Side-chain changes in an antibody against a PadR family regulator

The target is a PadR family transcriptional regulator from Cytophagia: MEKEHLGELEELILLLVVMLKEEAYGFAIRKALKDQANRTVTIGAVHGTVNRLEKKGFVESDMSDATEVRGGRRKRIFTVTASGKKALQKSQELKVSLWTQIPEFSLGNQ

The starting antibody Fv, numbered sequentially along each chain: VH: EVQLVQSGAEVKKPGESLKISCKGSGYNFKRHDIGWVRQMPGKGLEWMGDIITWDGYTYYSEKFKVQVTISADKSISTAYLQWSSLKASDTAMYYCARVLSPDSGAYDYWGQGTLVTVSS VL: DIVMTQTPLSLSVTPGQPASISCRSSQSVVNSYGYNLLHWYLQKPGQSPQLLIYEASNRFEGVPDRFSGSGSGTDFTLKISRVEAEDVGVYYCMQTVGKPYTFGQGTKVEIK

Predicted starting complex, target first:
Amino acid sequence: MEKEHLGELEELILLLVVMLKEEAYGFAIRKALKDQANRTVTIGAVHGTVNRLEKKGFVESDMSDATEVRGGRRKRIFTVTASGKKALQKSQELKVSLWTQIPEFSLGNQ
Amino acid sequence: EVQLVQSGAEVKKPGESLKISCKGSGYNFKRHDIGWVRQMPGKGLEWMGDIITWDGYTYYSEKFKVQVTISADKSISTAYLQWSSLKASDTAMYYCARVLSPDSGAYDYWGQGTLVTVSS
Amino acid sequence: DIVMTQTPLSLSVTPGQPASISCRSSQSVVNSYGYNLLHWYLQKPGQSPQLLIYEASNRFEGVPDRFSGSGSGTDFTLKISRVEAEDVGVYYCMQTVGKPYTFGQGTKVEIK
Repeated sequence: MEKEHLGELEELILLLVVMLKEEAYGFAIRKALKDQANRTVTIGAVHGTVNRLEKKGFVESDMSDATEVRGGRRKRIFTVTASGKKALQKSQELKVSLWTQIPEFSLGNQ
Repeated sequence: EVQLVQSGAEVKKPGESLKISCKGSGYNFKRHDIGWVRQMPGKGLEWMGDIITWDGYTYYSEKFKVQVTISADKSISTAYLQWSSLKASDTAMYYCARVLSPDSGAYDYWGQGTLVTVSS
Repeated sequence: DIVMTQTPLSLSVTPGQPASISCRSSQSVVNSYGYNLLHWYLQKPGQSPQLLIYEASNRFEGVPDRFSGSGSGTDFTLKISRVEAEDVGVYYCMQTVGKPYTFGQGTKVEIK
């Protein structure tokens, strides 16, 4: 339970890895953070966060196919593990549980 | 801490072979590519090539493609640069460097350099 | 090949004063995601190069905030807001958008 804690950026990136499927690589994650979560981060921060997620067992990586050659490099592609999916579910369930305990008048229900 | 430690300085004669090494530590070696950069005496930096440490695929500068071989042994976290037949014009400092990410291609950590002197 | 041209090639600066180095590429260094694959290194006397700035404007960890990078496309600038004695050395820009990767000629920065 304590060992499955996700930092805010870790959670966002883990969600984006799930959303991006076979296209989850550094710059795609970085662009999605900007476009979908309004978060501006460096490519170093993306890779640093993914490395921490990988160390926790929540993501894995592999290199893209060798046929991707025009002007660019093969990319490190990330995928979410079963443990990563469980960590996201637990995080979401906790937030939902706490949210439903907030008195309606406290949030200015509109 | 990330470190790249290169093999020591070499003094060689033309026609001799040479293999210099670059050992990475403090990180998962196969998650970061390694590049090789030449610096001739009193000159700037030249890109020689990068090796994908994951599977050994190598990108070469056309200038160096025939002259050198870049390889790696990921079981000992080591990349190599080698010549089959050295020339006097190969006299230079050779750096290895770690690639930050395949997306960016920037070199975030550098070895201390290996001075290769080729003279008759 | 993408040619990287630095100006000036040599710069003599009074301690505490600003310095500015230009890097111009013969082709755009912008990738398909709109990121500038342009990086700056410092090689201090007798040392290996070290990364200062990657992707035009991102300071690498441990690099003082007096270093900043700007520019896009083909024109880039490295600025040192207040030069210190430890900033002496040769500064290189590098592009990684297209193979072969190429460096600028270098800009030697000295204290006068």

All structures and outcomes here are computed predictions, not measurements, and real binding may differ.

The first trial combines heavy D55E and light Y35D. Heavy Asp55 forms a salt bridge with target Arg74, and light Tyr35 rests against target Phe27 and Arg30. The predicted result is a regression, so the start remains the working design. The variant has no reliable modelled placement, and either the longer acid or the missing ring could be responsible.

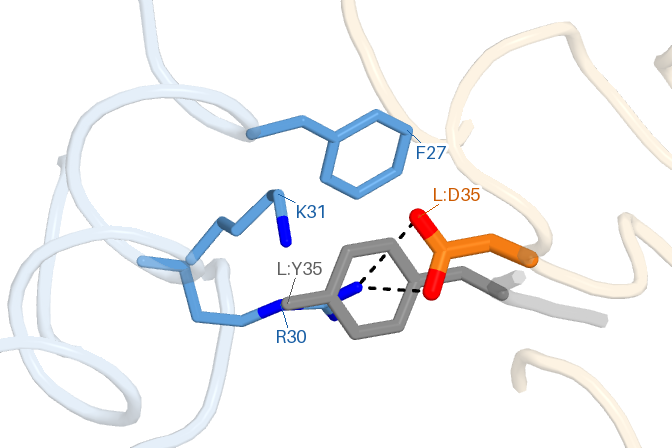
Light Y35D beside target Phe27, Arg30 and Lys31, with the old side chain gray, the new one orange and target residues blue. Each close-up shows one of several predicted models, with close polar atoms joined by dashes; the text goes by what most predictions agree on, which may be fewer bonds.

The second trial makes the framework change light Y54R. Light Tyr54 lies against target Thr42 and Ile43 and hydrogen-bonds to the threonine. Under this change, the interface is expected to become far weaker, and tyrosine stays. No dependable complex emerges. A flexible, charged arginine is probably a poor substitute for a ring on this uncharged patch.

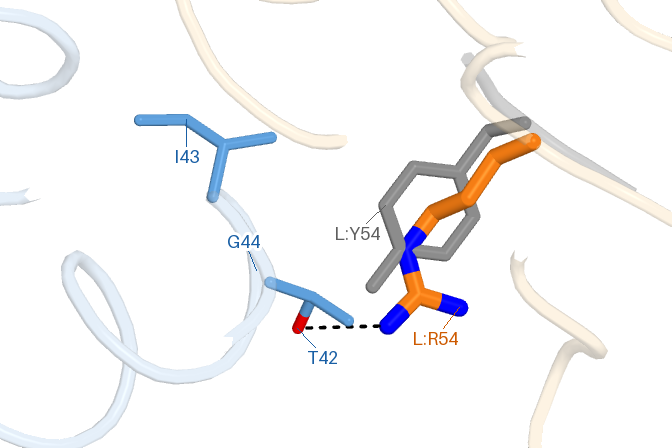
Light Y54R with target Thr42, Ile43 and Gly44.

The third trial joins heavy D33S, heavy D103L and light G98A. Heavy Asp33 pairs with target Arg73, while light Gly98 has no persistent contact. Heavy Asp103, in CDR-H3, nestles against target Gly26, Phe27 and Ile43, hydrogen-bonding to the Phe27 backbone and His47. These changes may render the antibody far less potent in predicted binding, and all are dropped. The binding geometry is unresolved. Losing the aspartates' polar bonds is a plausible cause, though no change is isolated.

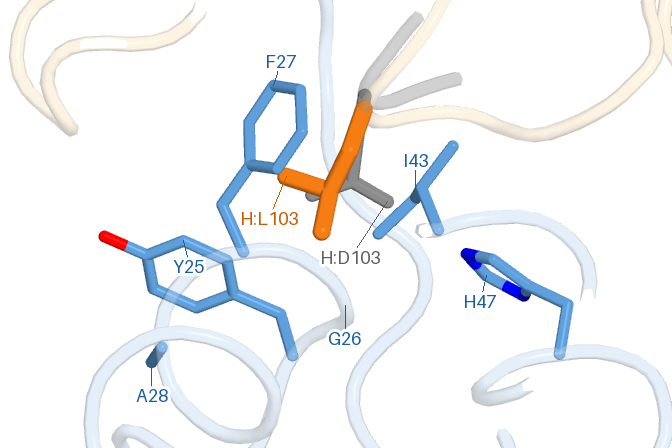
Heavy D103L, laid onto the earlier design's pose, with target Gly26, Phe27, Ile43 and His47.

The fourth trial makes heavy N28E in CDR-H1, where the asparagine has no lasting contact with the target. The prediction is an improvement, and the change enters the working design. The glutamate finds no steady partner either, so contacts do not explain the gain.

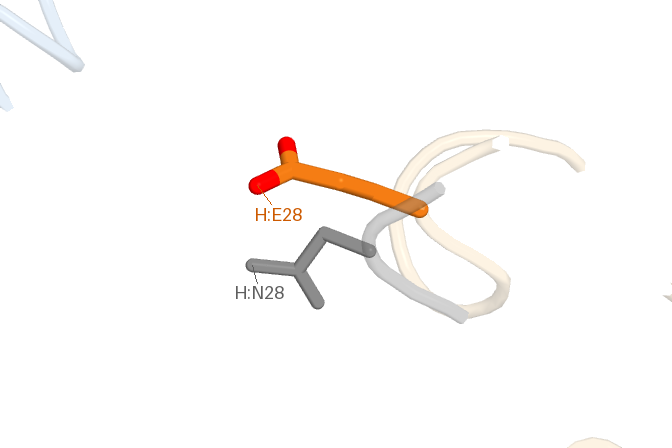
Heavy N28E, with no target residue close enough to be drawn.

The fifth trial tests heavy D103V. The aspartate touches target Ile43 and hydrogen-bonds to target His47 and the backbone of Gly26 and Phe27. With valine, the modelled interface becomes far weaker, so aspartate stays. The variant cannot be placed with confidence, likely because a nonpolar side chain cannot accept those hydrogen bonds.

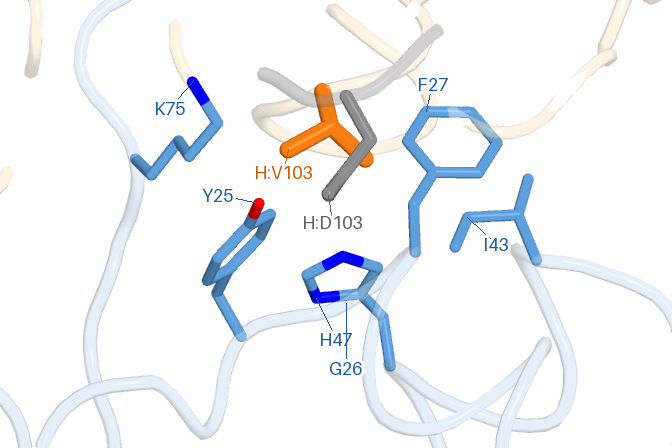
Heavy D103V among target Gly26, Phe27, Ile43 and His47.

The sixth trial combines heavy R31Q, H32W and S104I. Heavy Arg31 bonds to target Asn51 and Glu54 but sits near the like-charged Arg76. Heavy His32 has no steady contact, and heavy Ser104 grazes target Phe27 and Ile43. The set is predicted to leave binding about equally potent and is not kept. Heavy Gln31 hydrogen-bonds to target Glu54 and, through its backbone, Arg76. Heavy Trp32 brushes target Asn51, and heavy Ile104 presses against target Phe27 and Ile43. Losses elsewhere, including light Leu37's contact with target Phe27, may offset these gains.

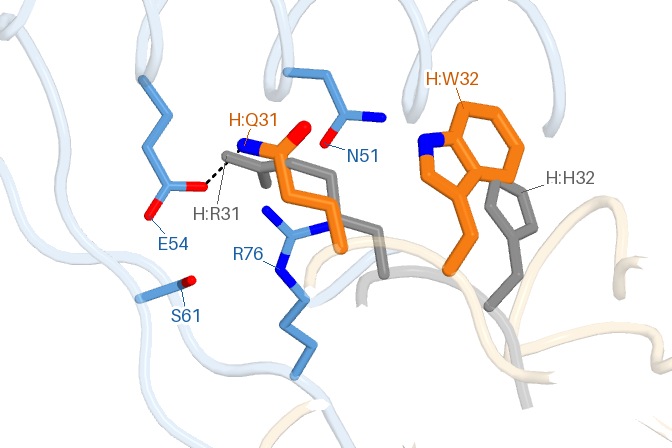
Heavy R31Q and H32W with target Asn51, Glu54, Ser61 and Arg76.

The seventh trial makes light E55Y in CDR-L2. The glutamate touches target Phe27 and forms a salt bridge with target Arg30. The computed outcome is a large regression, and glutamate is retained. No trustworthy arrangement is found, which suggests that a bulky neutral ring cannot replace the charge pair.

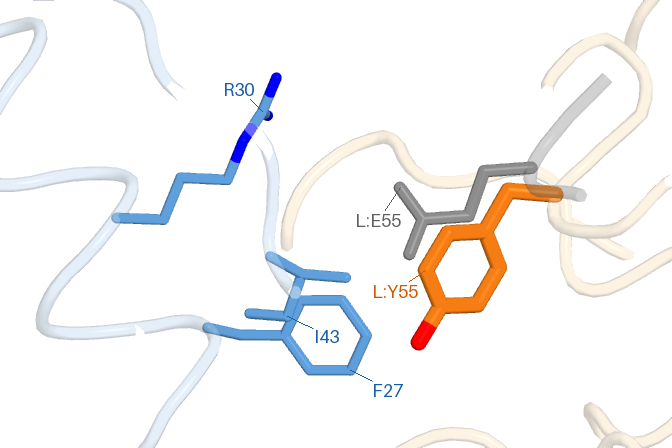
Light E55Y with target Phe27, Arg30 and Ile43.

The eighth trial pairs heavy S101D with light N58D. Heavy Ser101 leans on target His47, and light Asn58 only just reaches target Arg30. Under these changes, the interface is predicted to strengthen, and both are carried forward. Heavy Asp101 contacts target Ile43 as well as His47, while light Asp58 forms a salt bridge with target Arg30. Either the broader packing or the added charge pairing could account for the gain.

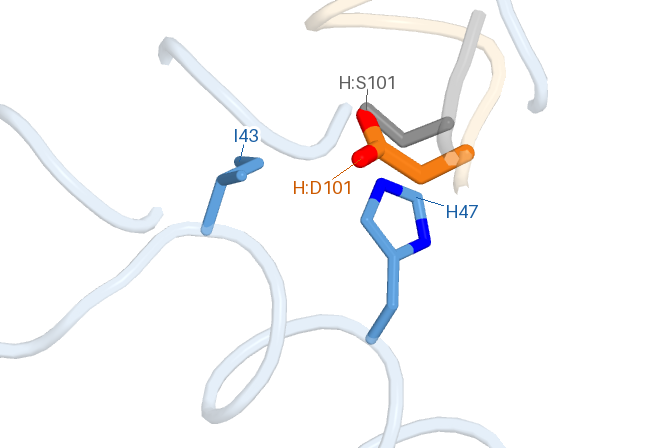
Heavy S101D beside target Ile43 and His47.

The ninth trial brings together heavy R31Y, I52T and D101S. Heavy Arg31 bonds to target Glu54 and Ser61, heavy Ile52 touches target Met63 and Arg74, and heavy Asp101 meets target Ile43 and His47. The antibody is expected to bind about as potently as before, so the working design stands. The tyrosine hydrogen-bonds to the arginine's former partners, the threonine keeps only target Arg74, and the serine keeps only target His47. Opposing effects may be cancelling.

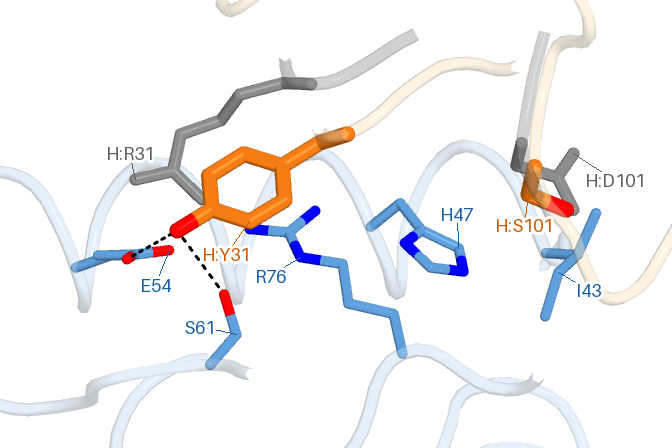
Heavy R31Y and D101S with target Ile43, His47, Glu54, Ser61 and Arg76.

The tenth trial makes heavy D33Y in CDR-H1, replacing an aspartate paired with target Arg73. This is a predicted regression and is set aside. The tyrosine reaches target Met63 and the Arg74 backbone. Target Arg73 gains hydrogen bonds to the antibody backbone but also loses its salt bridge with heavy Asp50. The new contacts apparently do not repay the lost charge pairing.

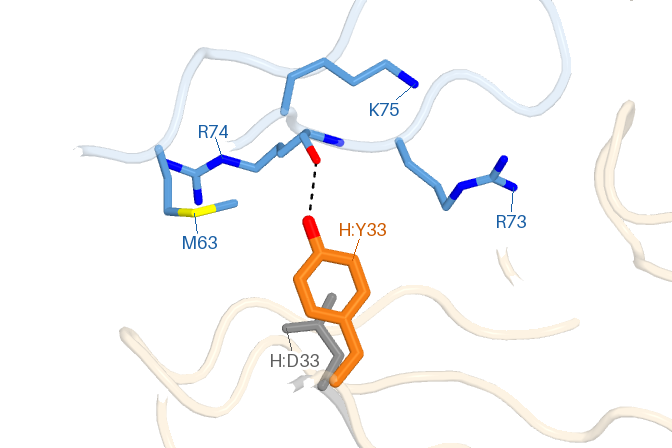
Heavy D33Y with target Met63, Arg73, Arg74 and Lys75.

The eleventh trial takes heavy I52T alone, in CDR-H2, where isoleucine touches target Met63 and Arg74. With threonine, the computed interface becomes stronger, and the change is kept. Heavy Thr52 holds only target Met63. The backbone of heavy Pro102 gains a hydrogen bond to target Arg73, while heavy Tyr59 loses contacts with target Arg73 and Arg74. The smaller side chain may let this target loop settle differently, a benefit perhaps masked by the other changes in the ninth trial.

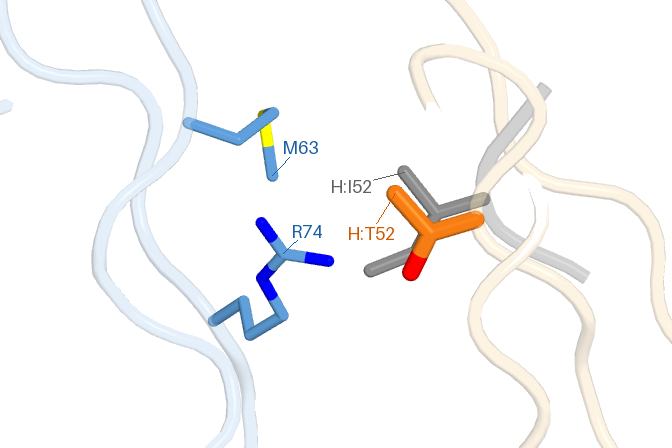
Heavy I52T beside target Met63 and Arg74.

The twelfth trial combines heavy Y57F with light V97I and K99G. Heavy Tyr57 rests on target Ala66, while light Val97 and Lys99, in CDR-L3, skim target Gly71 and Gly72 respectively. Together they are predicted to make binding more potent, and all join the working design. Heavy Phe57 now also touches target Arg74, though the new light residues still make only glancing contact. Heavy Tyr59 settles against target Gly72 and Arg73, and light Tyr101 hydrogen-bonds to the backbone of target Arg70. A closer fit around this loop seems likely, but no single change can be credited.

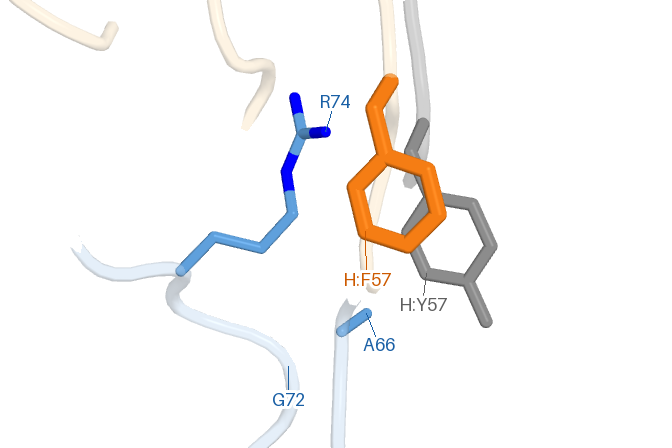
Heavy Y57F with target Ala66, Gly72 and Arg74.

The thirteenth trial makes heavy D55E, heavy Y59D and light Y35Q. Heavy Asp55 pairs with target Arg74, and heavy Tyr59 covers target Gly72 and Arg73. Light Tyr35 contacts target Phe27, Arg30 and the Lys31 backbone. The prediction is a large regression, and none is adopted. No convincing bound structure results. Removing aromatic surface from separate patches may be costly, and the longer acid could contribute.

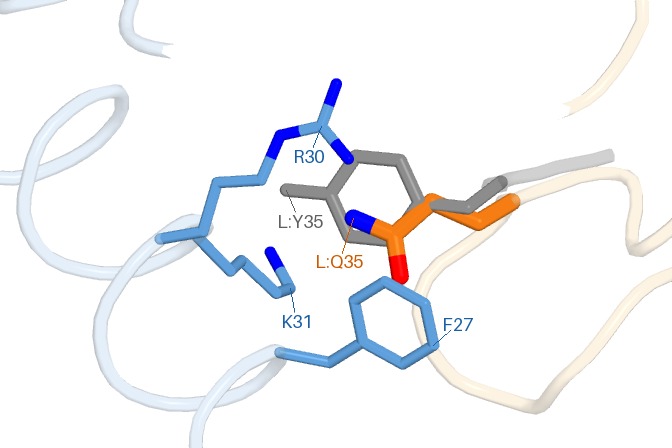
Light Y35Q with target Phe27, Arg30 and Lys31.

The fourteenth trial pairs heavy W54Y and S104Y. Heavy Trp54 hydrogen-bonds to target Asp62 and lies against Met63 and Arg76, while heavy Ser104 brushes target Phe27, Ile43 and Arg73. Under these changes, the interface is expected to become much weaker, so both are discarded. Heavy Tyr54 retains only target Met63. Heavy Tyr104 contacts target Phe27 and Ile43 and bonds to Arg30, but heavy Asp103 loses its hold on target Ile43 and Arg73. The smaller ring at heavy 54, crowding beside heavy Asp103, or both may be responsible.

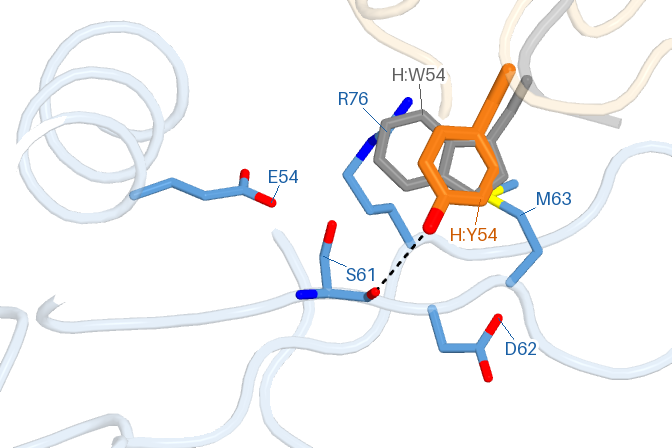
Heavy W54Y with target Asp62, Met63 and Arg76.

The fifteenth trial tests heavy D103H. The aspartate bonds to target His47 and the backbone of Gly26 and Phe27, and its own backbone bonds to target Arg73. Histidine is predicted to render binding far less potent, and aspartate remains. The variant's position on the target is uncertain. Alongside the valine and leucine variants, this suggests that the site needs a compact, negatively charged hydrogen-bond acceptor.

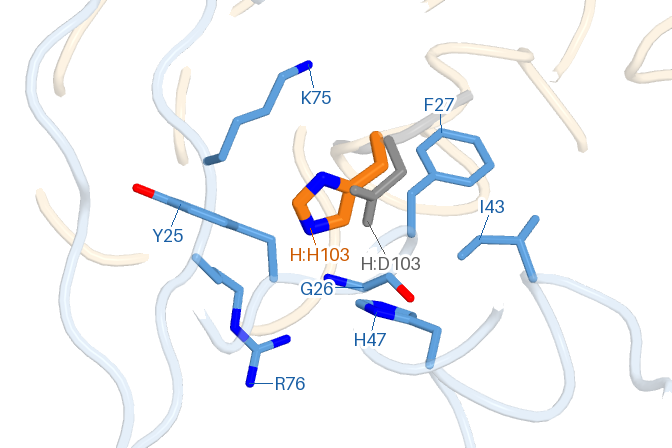
Heavy D103H among target Gly26, Phe27, Ile43 and His47.

The sixteenth trial makes light N31D in CDR-L1, where asparagine lightly touches target Phe27. The prediction is essentially level with the working design, which stays as it is. The aspartate sits more firmly against target Phe27, but light Tyr33 loses its hydrogen bond to target Tyr25, possibly an even trade.

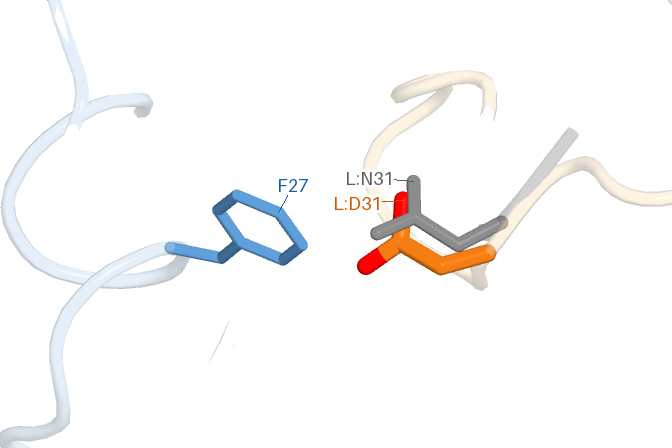
Light N31D beside target Phe27.

The best design overall comes from the twelfth trial. It carries heavy N28E, I52T, Y57F and S101D with light N58D, V97I and K99G. Its interface is confidently modelled, and it is predicted to bind far better than the start.

Its sequence is: VH: EVQLVQSGAEVKKPGESLKISCKGSGYEFKRHDIGWVRQMPGKGLEWMGDITTWDGFTYYSEKFKVQVTISADKSISTAYLQWSSLKASDTAMYYCARVLDPDSGAYDYWGQGTLVTVSS VL: DIVMTQTPLSLSVTPGQPASISCRSSQSVVNSYGYNLLHWYLQKPGQSPQLLIYEASDRFEGVPDRFSGSGSGTDFTLKISRVEAEDVGVYYCMQTIGGPYTFGQGTKVEIK

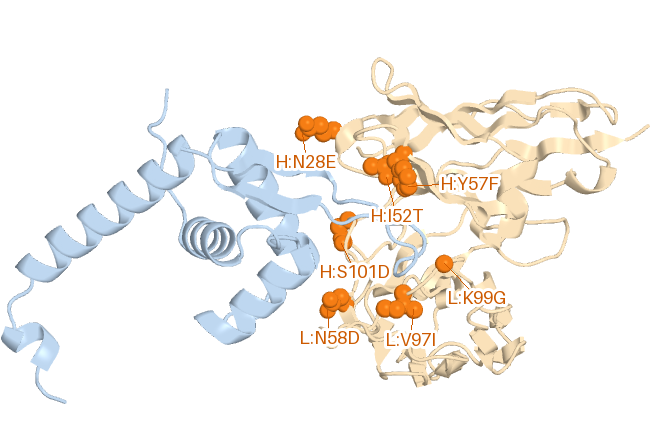
The whole final complex, with the target pale blue, the antibody pale orange and side chains that differ from the start as orange spheres.

Against this target, the predictions favor well-placed acids surrounded by aromatic packing. The clearest preference is for aspartate at heavy 103, bonding to target His47 and the backbone of Gly26 and Phe27. Light Glu55 and Asp58 pair with target Arg30, and heavy Asp55 pairs with target Arg74. Light Tyr33 and Tyr35 cover target Phe27, and heavy Trp54 meets target Asp62 and Met63. Heavy Phe57, heavy Tyr59 and light Tyr101 line the target loop from Ala66 to Arg74, with a small threonine preferred to isoleucine at heavy 52.

The predictions also favor keeping heavy Asp33 and light Tyr54, although neither shows a steady contact in the final model. Heavy 31 and light 31 appear more tolerant. The changes to avoid are those that swap the anchoring acids for nonpolar or bulky residues, or the interface tyrosines for charged or smaller polar ones, even where a replacement offers new contacts of its own.